# Tuning an antibody against a response regulator domain

The target is a response regulatory domain-containing protein from an unclassified Elusimicrobiota bacterium.

Target sequence: MPKRDIILVEDDHLVGEIARDILTGAGYSVTWVQHPCEAVAAVKKAHPRLVITDLMMPGISGLDLCKALSADPDLKGLKIMVMSAKNFEIERRRAQMFGAAHFLPKPFTEACLLKAVKDLLHGPAAHPH

Starting antibody Fv: VH: QVQLQQSDAELVKPGASVKISCKASGYDFTSSAMHWVKQKPEQGLEWIGYIHPLYDYIKYNEKFKGKATLTADKSSSTAYMQLNSLTSEDSAVYFCKMSKRFYWGQGTTLTVSS VL: DIVMTQSQKFMSTSLGNRVSVTCKASQNVRSYLAWFQQKPGQSPKTLIYSATTRQSGVPDRFTGSGSGTDFTLTINNVQSEDLAEYFCQQYNSSPYTFGGGTKLEIK

The predicted pose of the binder on its target:
């Protein structure tokens, strides 16, 4: 099974298009999952380094996704970034409780998205135990 | 409902520039990208690019880089496409198209004639 | 660039028949494919997006199927108002290319 750098979970076609274009333009391999109900299966199949998910989605929320991914022992080391509008602060805190490592406010710039991804994947966060 | 109203047909001389407008109503203009599409008789449809008004992000088909310039005015909910250095090859109908739900404008006919 | 091929440029049928318009992508476009209808002198109208999802207001006699590289628009119970040209477009990868179109005539 081909490994991916990033699984992008975004039901909004427009945001998903922009995020994927930015990330692939920077050299990341990206699978964009537009239907949130398919996200857990896609992550387990591809074993990405990073999941980027919208917080507020119809059906399965980004919170539900964070819970499911954090509970899976096969996904140790997976990093989760949540994209969120600024008026969802309570949901952001809940996602953090379920292992979200970073929050990217919407609307985001290309520079902000790339910096957040670089910091999560290539930053000095790999502390020796 | 969603409506995309484009500016009137244009008759222009070679070498000139033209700016075509697409005024959006019936949805939040910033919630969707606006695409532009060229249609010549017998040549089908060509995608020119899109602009996202909220993210200020523009993507061009490489074929149209330098020919087309996309802009948007959030306050008037209007997207614009400027075409430069016009030749007879630019004579076509140009459509705006909403990225979300794929609604189309009525088209703007551009005729480049000496 | 991903080439979208509609191998039949013209199709002719009778009222009430079933017709299938095909579209083939040169690369995997997953389900990021749309179908448009364009009647003479009019702008395109979206019928199907995401390969299979019918646009609001489109009759259920229009159905989309397929994924990956092979896609089909099926028109059941063809009506006189279905006289049009039908285009596919992929939006998996920029540039978002269109098929060459299929003109449907009704005898």
């Amino acid at each position: 099974m081909p490994k991916r750098d990033i699984i992008l979970v975004e039901d909004d076609h427009l945001v998903g298009e922009i995020a994927r274009d930015i990330l692939t333009g920077a050299g990341y391999s990206v699978t964009w999952v537009q239907h949130p109900c398919e996200a857990v299966a896609a992550v387990k199949k591809a074993h990405p380094r990073l999941v980027i998910t919208d917080l507020m989605m119809p059906g399965i929320s980004g919170l539900d996704l964070c819970k499911a991914l954090s509970a899976d022992p096969d996904l140790k080391g997976l990093k989760i970034m949540v994209m969120s509008a600024k008026n969802f602060e309570i949901e952001r805190r809940r996602a953090q409780m379920f292992g979200a490592a970073h929050f990217l406010p919407k609307p985001f710039t290309e520079a902000c998205l790339l910096k957040a991804v670089k910091d999560l994947l290539h930053g000095p966060a790999a502390h020796p135990h | 409902q969603v409506q995309l109203q484009q500016s009137d047909a244009e008759l222009v001389k070679p070498g000139a520039s033209v700016k075509i407008s697409c005024k959006a109503s019936g949805y939040d203009f910033t919630s969707s990208a606006m695409h532009w599409v060229k249609q010549k008789p017998e040549q089908g449809l060509e995608w020119i690019g899109y602009i996202h008004p909220l993210y200020d992000y523009i993507k061009y088909n490489e074929k149209f880089k330098g020919k087309a310039t996309l802009t948007a005015d959030k306050s008037s909910s209007t997207a614009y496409m400027q075409l430069n250095s016009l030749t007879s090859e630019d004579s076509a109908v140009y459509f705006c198209k909403m990225s979300k739900r794929f609604y189309w404008g009525q088209g703007t006919t551009l005729t480049v004639s000496s | 660039d991903i080439v979208m091929t509609q191998s039949q440029k013209f199709m002719s049928t009778s009222l009430g028949n079933r017709v299938s318009v095909t579209c083939k992508a040169s690369q995997n476009v997953r389900s990021y494919l749309a179908w448009f209808q364009q009647k003479p002198g009019q702008s395109p109208k979206t019928l199907i997006y995401s390969a299979t999802t019918r646009q609001s207001g489109v009759p259920d006699r229009f159905t989309g199927s397929g994924s990956g590289t092979d896609f089909t628009l099926t028109i059941n119970n063809v009506q006189s108002e279905d006289l049009a040209e039908y285009f596919c477009q992929q939006y998996n990868s920029s540039p978002y290319t269109f098929g060459g179109g299929t003109k449907l005539e009704i005898k």

The site centers on a helix with nonpolar L14, V15, I18 and I22 alongside polar H13, E17, R20 and D21. Nearby loops add D11, Q34, H35, P107 and F108. Antibody residues are prefixed H: (heavy) or L: (light) and numbered sequentially along each chain, while target residues have no prefix. All structures and effects on binding here are computed, not measured.

1. What does H:H52Y do in CDR-H2? It scores far above the starting design and is kept. Tyrosine lies against L14 and I18 as histidine did, and its larger ring probably covers them better. Nearby, H:Y50 gains a hydrogen bond to E17, and H:K59 a salt bridge to D21.

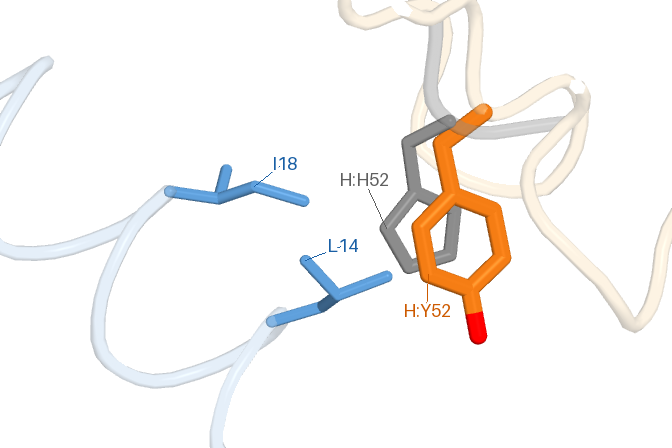
H:H52Y beside L14 and I18, with the old side chain gray, the new one orange and target residues blue. In every panel, a dashed line is a polar contact in that particular model; the description keeps to bonds found in a majority of the models.

2. How does L:Y91F fare in CDR-L3? It scores level with the best design so far and is not adopted. Both residues form a backbone hydrogen bond with H13, so the tyrosine hydroxyl appears dispensable.

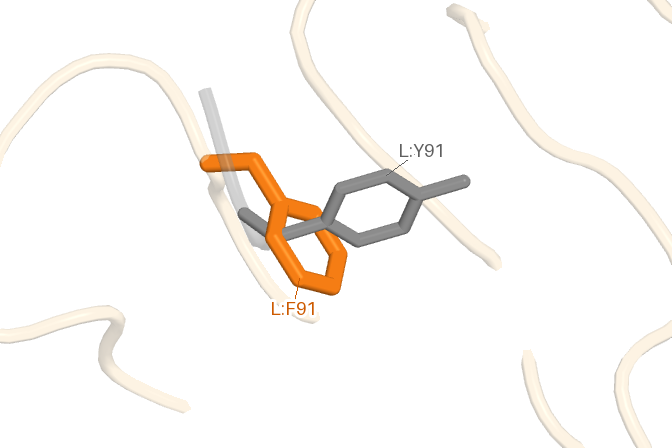
L:Y91F, with no target residue near enough to draw.

3. What about the same swap in CDR-H2, H:Y57F? This mutation is predicted to destabilize the complex. The ring still rests on I18, but the hydrogen bond to D21 goes with the hydroxyl, which likely explains the cost.

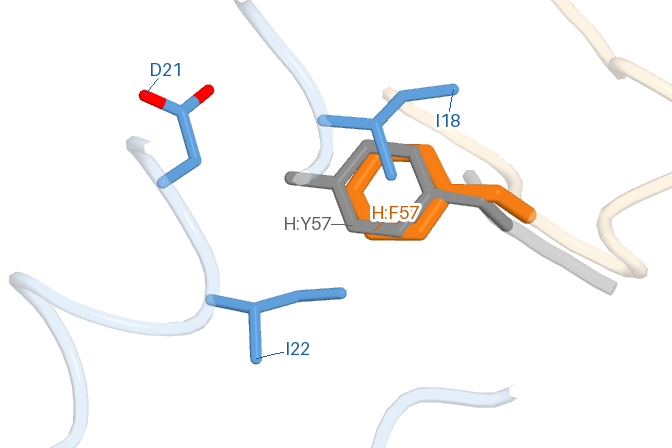
H:Y57F with I18, D21 and I22.

4. What follows from L:R30H in CDR-L1? The score hardly moves, and arginine stays. Histidine gives up the hydrogen bond to Q34 and finds no lasting partner, suggesting that this bond contributes little here.

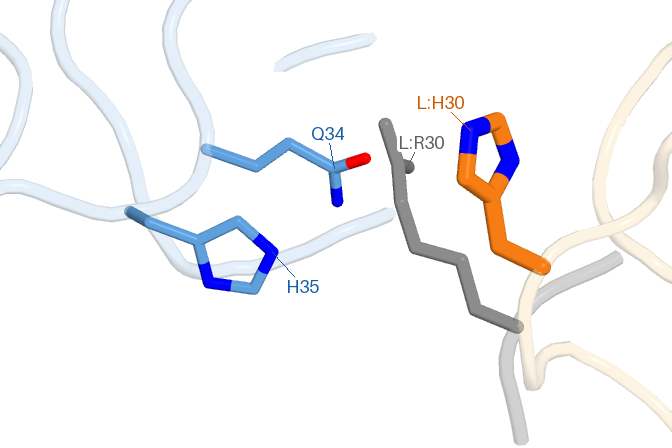
L:R30H with Q34 and H35.

5. How does L:S94Y play out in CDR-L3? The mutant scores below the best design so far. Serine only grazed E17, whereas tyrosine presses against it and forms a hydrogen bond. However, H:Y50 loses its own bond to E17, so the bulky newcomer may be displacing a better partner.

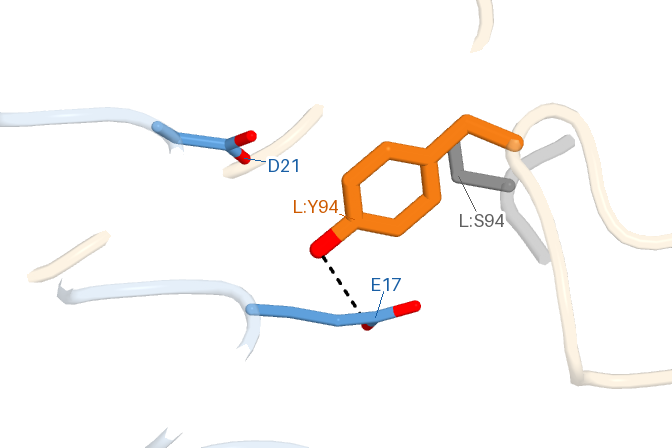
L:S94Y with E17 and D21.

6. Does L:Y32F in CDR-L1 make a difference? It scores about the same and is set aside. Phenylalanine keeps the contact with H13 and also reaches W32 and Q34, but the wider footprint brings no predicted benefit.

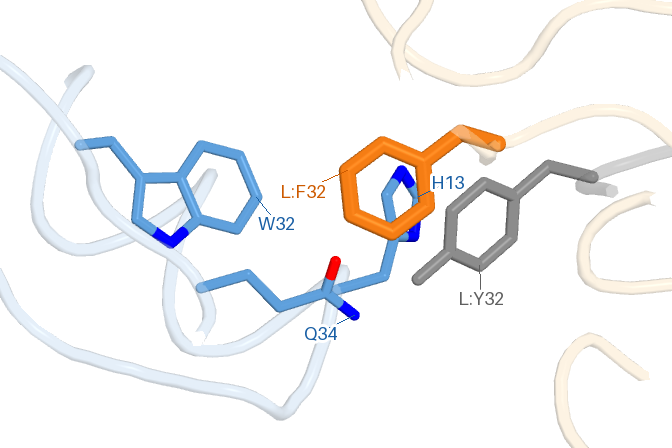
L:Y32F with H13, W32 and Q34.

7. What happens with H:K59Y in CDR-H2? The prediction is a less stable complex. Lysine lay along E17 and formed a salt bridge with D21, while tyrosine merely brushes D21. A positive charge seems better suited to this acidic stretch than a neutral ring.

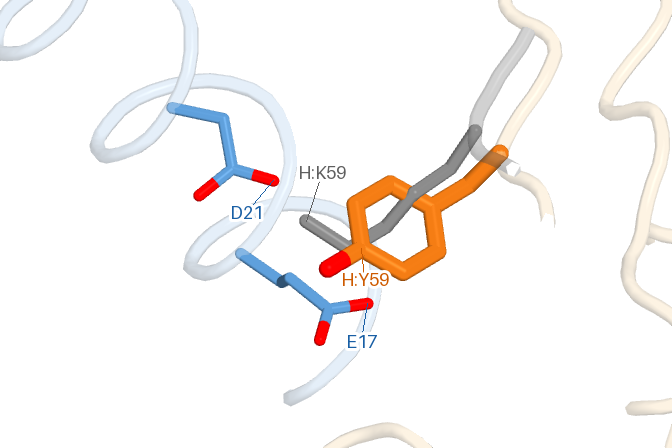
H:K59Y with E17 and D21.

8. How does H:S99E + L:S93N perform, across CDR-H3 and CDR-L3? The pair scores above the best design so far and takes its place. Where serine only skimmed L14, H:E99 lies against H13 and L14 and hydrogen-bonds to H13. L:N93 makes light contact with R20, where serine had no regular partner, and H:K59 adds a salt bridge to E17. The glutamate looks the likelier contributor, though this mutant cannot separate the two.

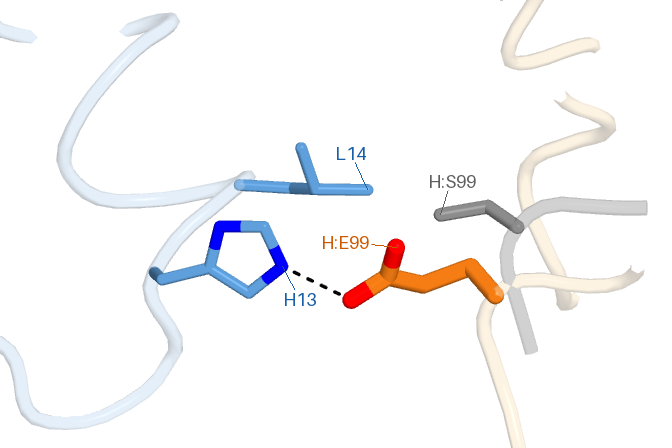
H:S99E with H13 and L14.

9. What comes of H:Y57R + H:E99T + L:Y91S? Together they are predicted to destabilize the complex. H:R57 stays on I18 and turns the hydrogen bond with D21 into a salt bridge, and L:S91 still touches H13. But H:T99 keeps only L14, losing H13, and H:Y50 lets go of E17. Those losses may outweigh the new charge pair, although no single mutation can be blamed.

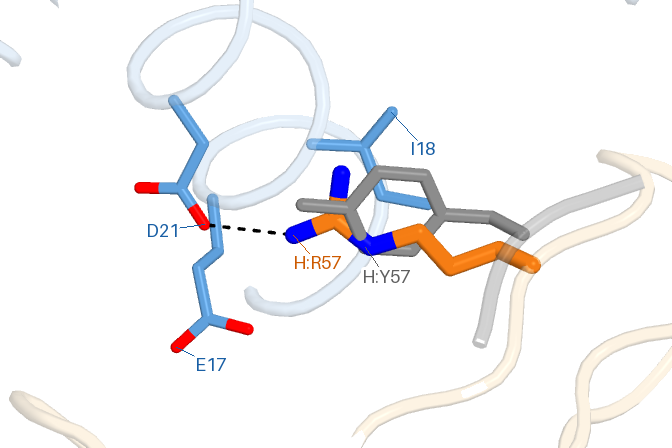
H:Y57R with E17, I18 and D21.

10. What is the effect of H:S32A in CDR-H1? It is predicted to stabilize the complex and is carried forward. Neither residue makes sustained contact with the target, so the effect is presumably indirect. A shift in the loops could explain why H:A33 now meets L14 and H:K100 forms a salt bridge with D12.

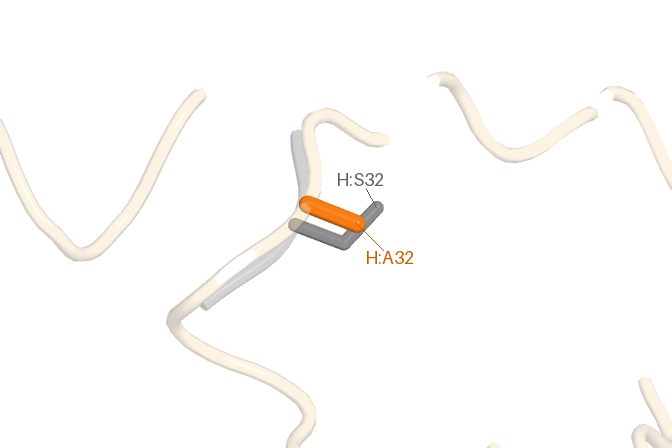
H:S32A, with no target residue within drawing range.

11. What if H:E99S restores the original CDR-H3 residue? The reversion scores below the best design so far. Serine loses H13 and scarcely reaches L14. The H:A33 contact with L14 disappears, as do the salt bridges from H:K59 to E17 and H:K100 to D12, while L:Y32 gains a hydrogen bond to Q34. Tested alone, the glutamate matters, probably because it is long enough to accept a hydrogen bond from H13.

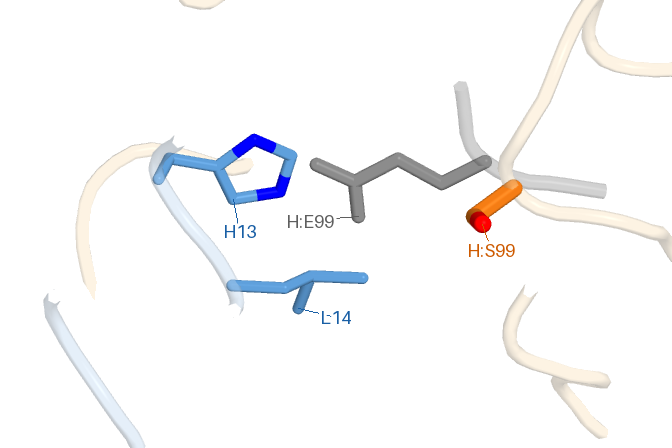
H:E99S with H13 and L14.

12. Where does H:L54V + L:Y32P + L:Y96K lead? This mutant scores above the best design so far, and all three mutations are kept. H:V54 sits on P107 as leucine did. L:P32 abandons tyrosine's contacts with D11, W32 and Q34 and only grazes H13. L:K96 trades hydrogen bonds to H13 and E17 for glancing contact. H:A33 leaves L14, and the salt bridges to E17 and D12 go too. Meanwhile, L:R30 gains hydrogen bonds to the backbone of D11 and Q34 and settles against H35. That repositioning may help, but the contacts do not clearly explain the gain or single out a mutation.

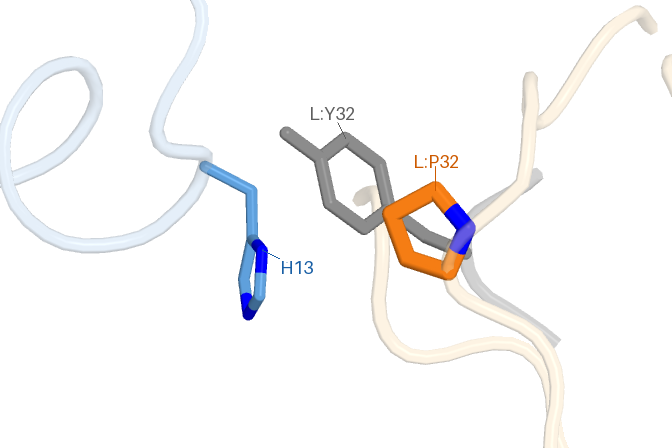
L:Y32P beside H13, with the old binder laid onto the new pose.

13. What does H:Y50E bring to CDR-H2? It lowers the complex's predicted stability. Tyrosine covered L14 and hydrogen-bonded to E17, whereas glutamate puts a negative charge beside E17, which probably repels it. H:E99 also loses its bond to H13, and the return of the salt bridge between H:K100 and D12 does not compensate.

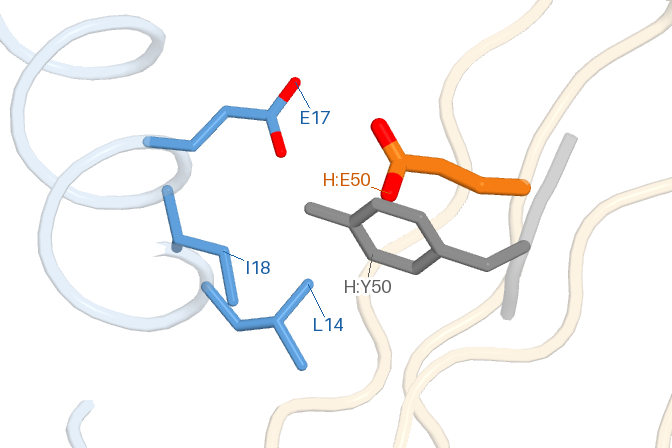
H:Y50E with L14, E17 and I18.

14. How does H:V54A compare in CDR-H2? The score is essentially unchanged, so valine remains. Alanine still touches P107, suggesting that a small nonpolar side chain is enough here.

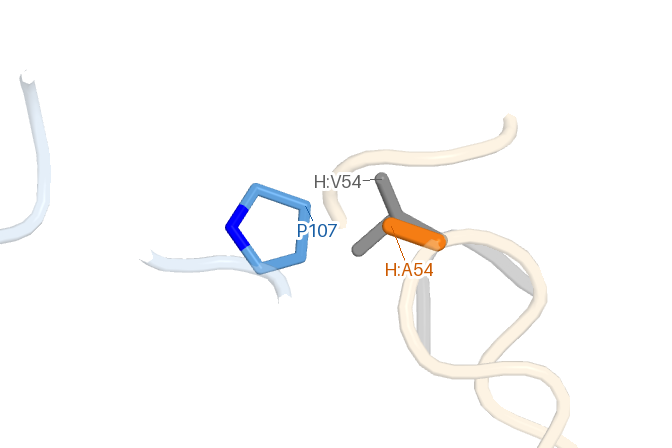
H:V54A with P107.

15. What results from H:E99S + L:K96F? The pair scores far below the best design so far. H:S99 again gives up H13 and most of its contact with L14. L:F96 lies against L14 instead of brushing H13 and E17, and L:R30 loses its bond to D11. The serine's earlier cost suggests it is partly responsible, but the phenylalanine's share is unknown.

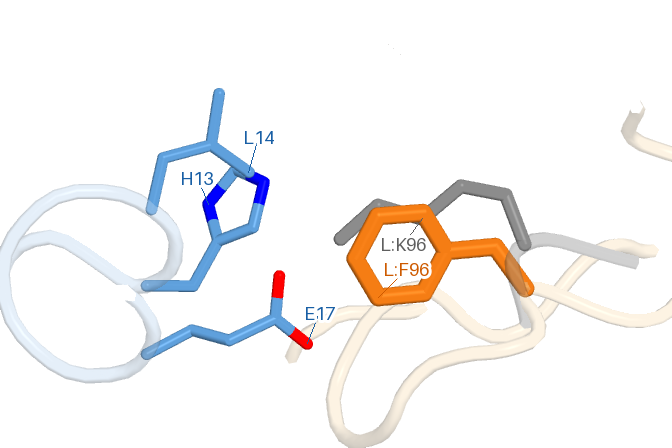
L:K96F with H13, L14 and E17.

16. What about H:Y52R + H:Y55I, both in CDR-H2? They are predicted to destabilize the complex greatly. H:R52 still touches L14 and I18, but brings a charge to a nonpolar patch. H:I55 keeps I18, P107 and F108 while losing V15. The hydrogen bonds from H:Y50 to E17 and H:Y57 to D21 also break. The rings may both cover the patch and position their neighbors, though their separate roles are unresolved.

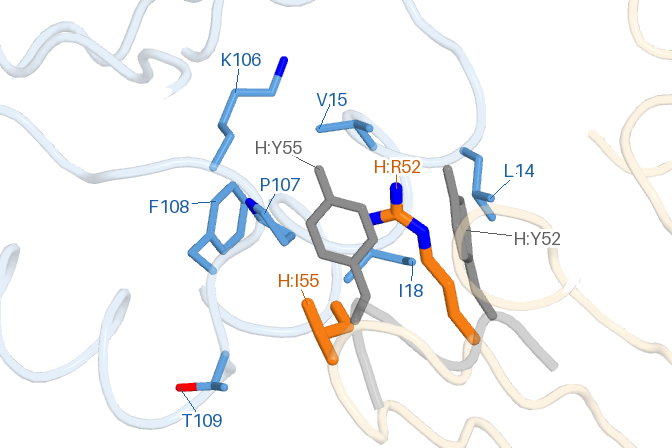
H:Y52R + H:Y55I with L14, V15, I18, K106, P107, F108 and T109.

17. How does H:Y57I fare in the same loop? It scores far below the best design so far. Isoleucine keeps I18 but cannot hydrogen-bond to D21. H:Y55 slips off I18, and H:Y50 and H:K59 lose E17, though L:S94 gains a backbone hydrogen bond to it. With phenylalanine also falling short earlier, the position seems to use both the hydroxyl and the ring.

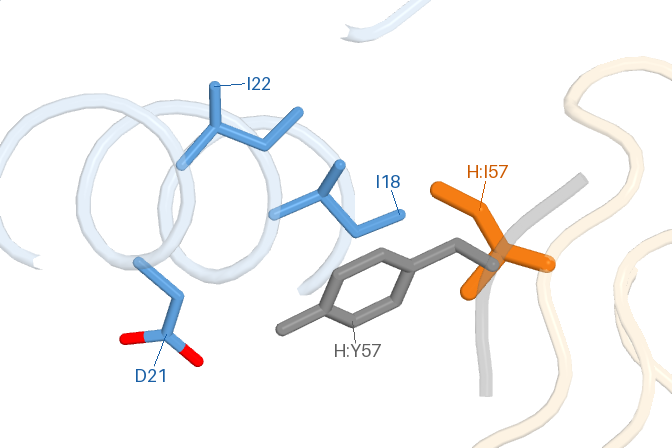
H:Y57I with I18, D21 and I22.

The best design overall is mutant 12, which scores far above the start and has a confidently predicted interface. It carries H:S32A + H:H52Y + H:L54V + H:S99E + L:Y32P + L:S93N + L:Y96K.

Final sequence: VH: QVQLQQSDAELVKPGASVKISCKASGYDFTSAAMHWVKQKPEQGLEWIGYIYPVYDYIKYNEKFKGKATLTADKSSSTAYMQLNSLTSEDSAVYFCKMEKRFYWGQGTTLTVSS VL: DIVMTQSQKFMSTSLGNRVSVTCKASQNVRSPLAWFQQKPGQSPKTLIYSATTRQSGVPDRFTGSGSGTDFTLTINNVQSEDLAEYFCQQYNNSPKTFGGGTKLEIK

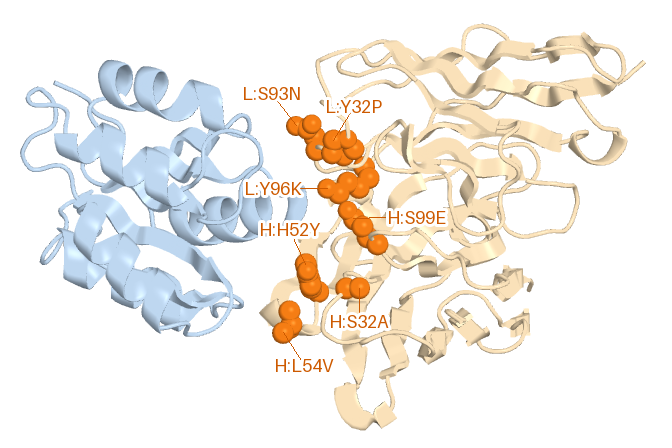
The final complex, with the target pale blue, the binder pale orange and side chains that differ from the start as orange spheres.

For this target, the predictions favor an aromatic CDR-H2 over the nonpolar patch, with H:Y52 on L14 and I18, and H:Y55 spanning V15, I18, P107 and F108. The acidic edge calls for hydrogen-bond donors and positive charge: H:Y50 at E17, and H:Y57 and H:K59 at D21. H13 is best met by glutamate at H:99. Alanine at H:32 appears to help indirectly, a small nonpolar residue suffices at H:54, and L:91 accepts tyrosine or phenylalanine. L:P32 and L:K96 are supported only as part of a combination.

The models argue against an acid at H:50, a bulky ring at L:94, removing the H:Y57 hydroxyl or the H:K59 charge, shortening H:E99, and replacing H:Y52 and H:Y55 together.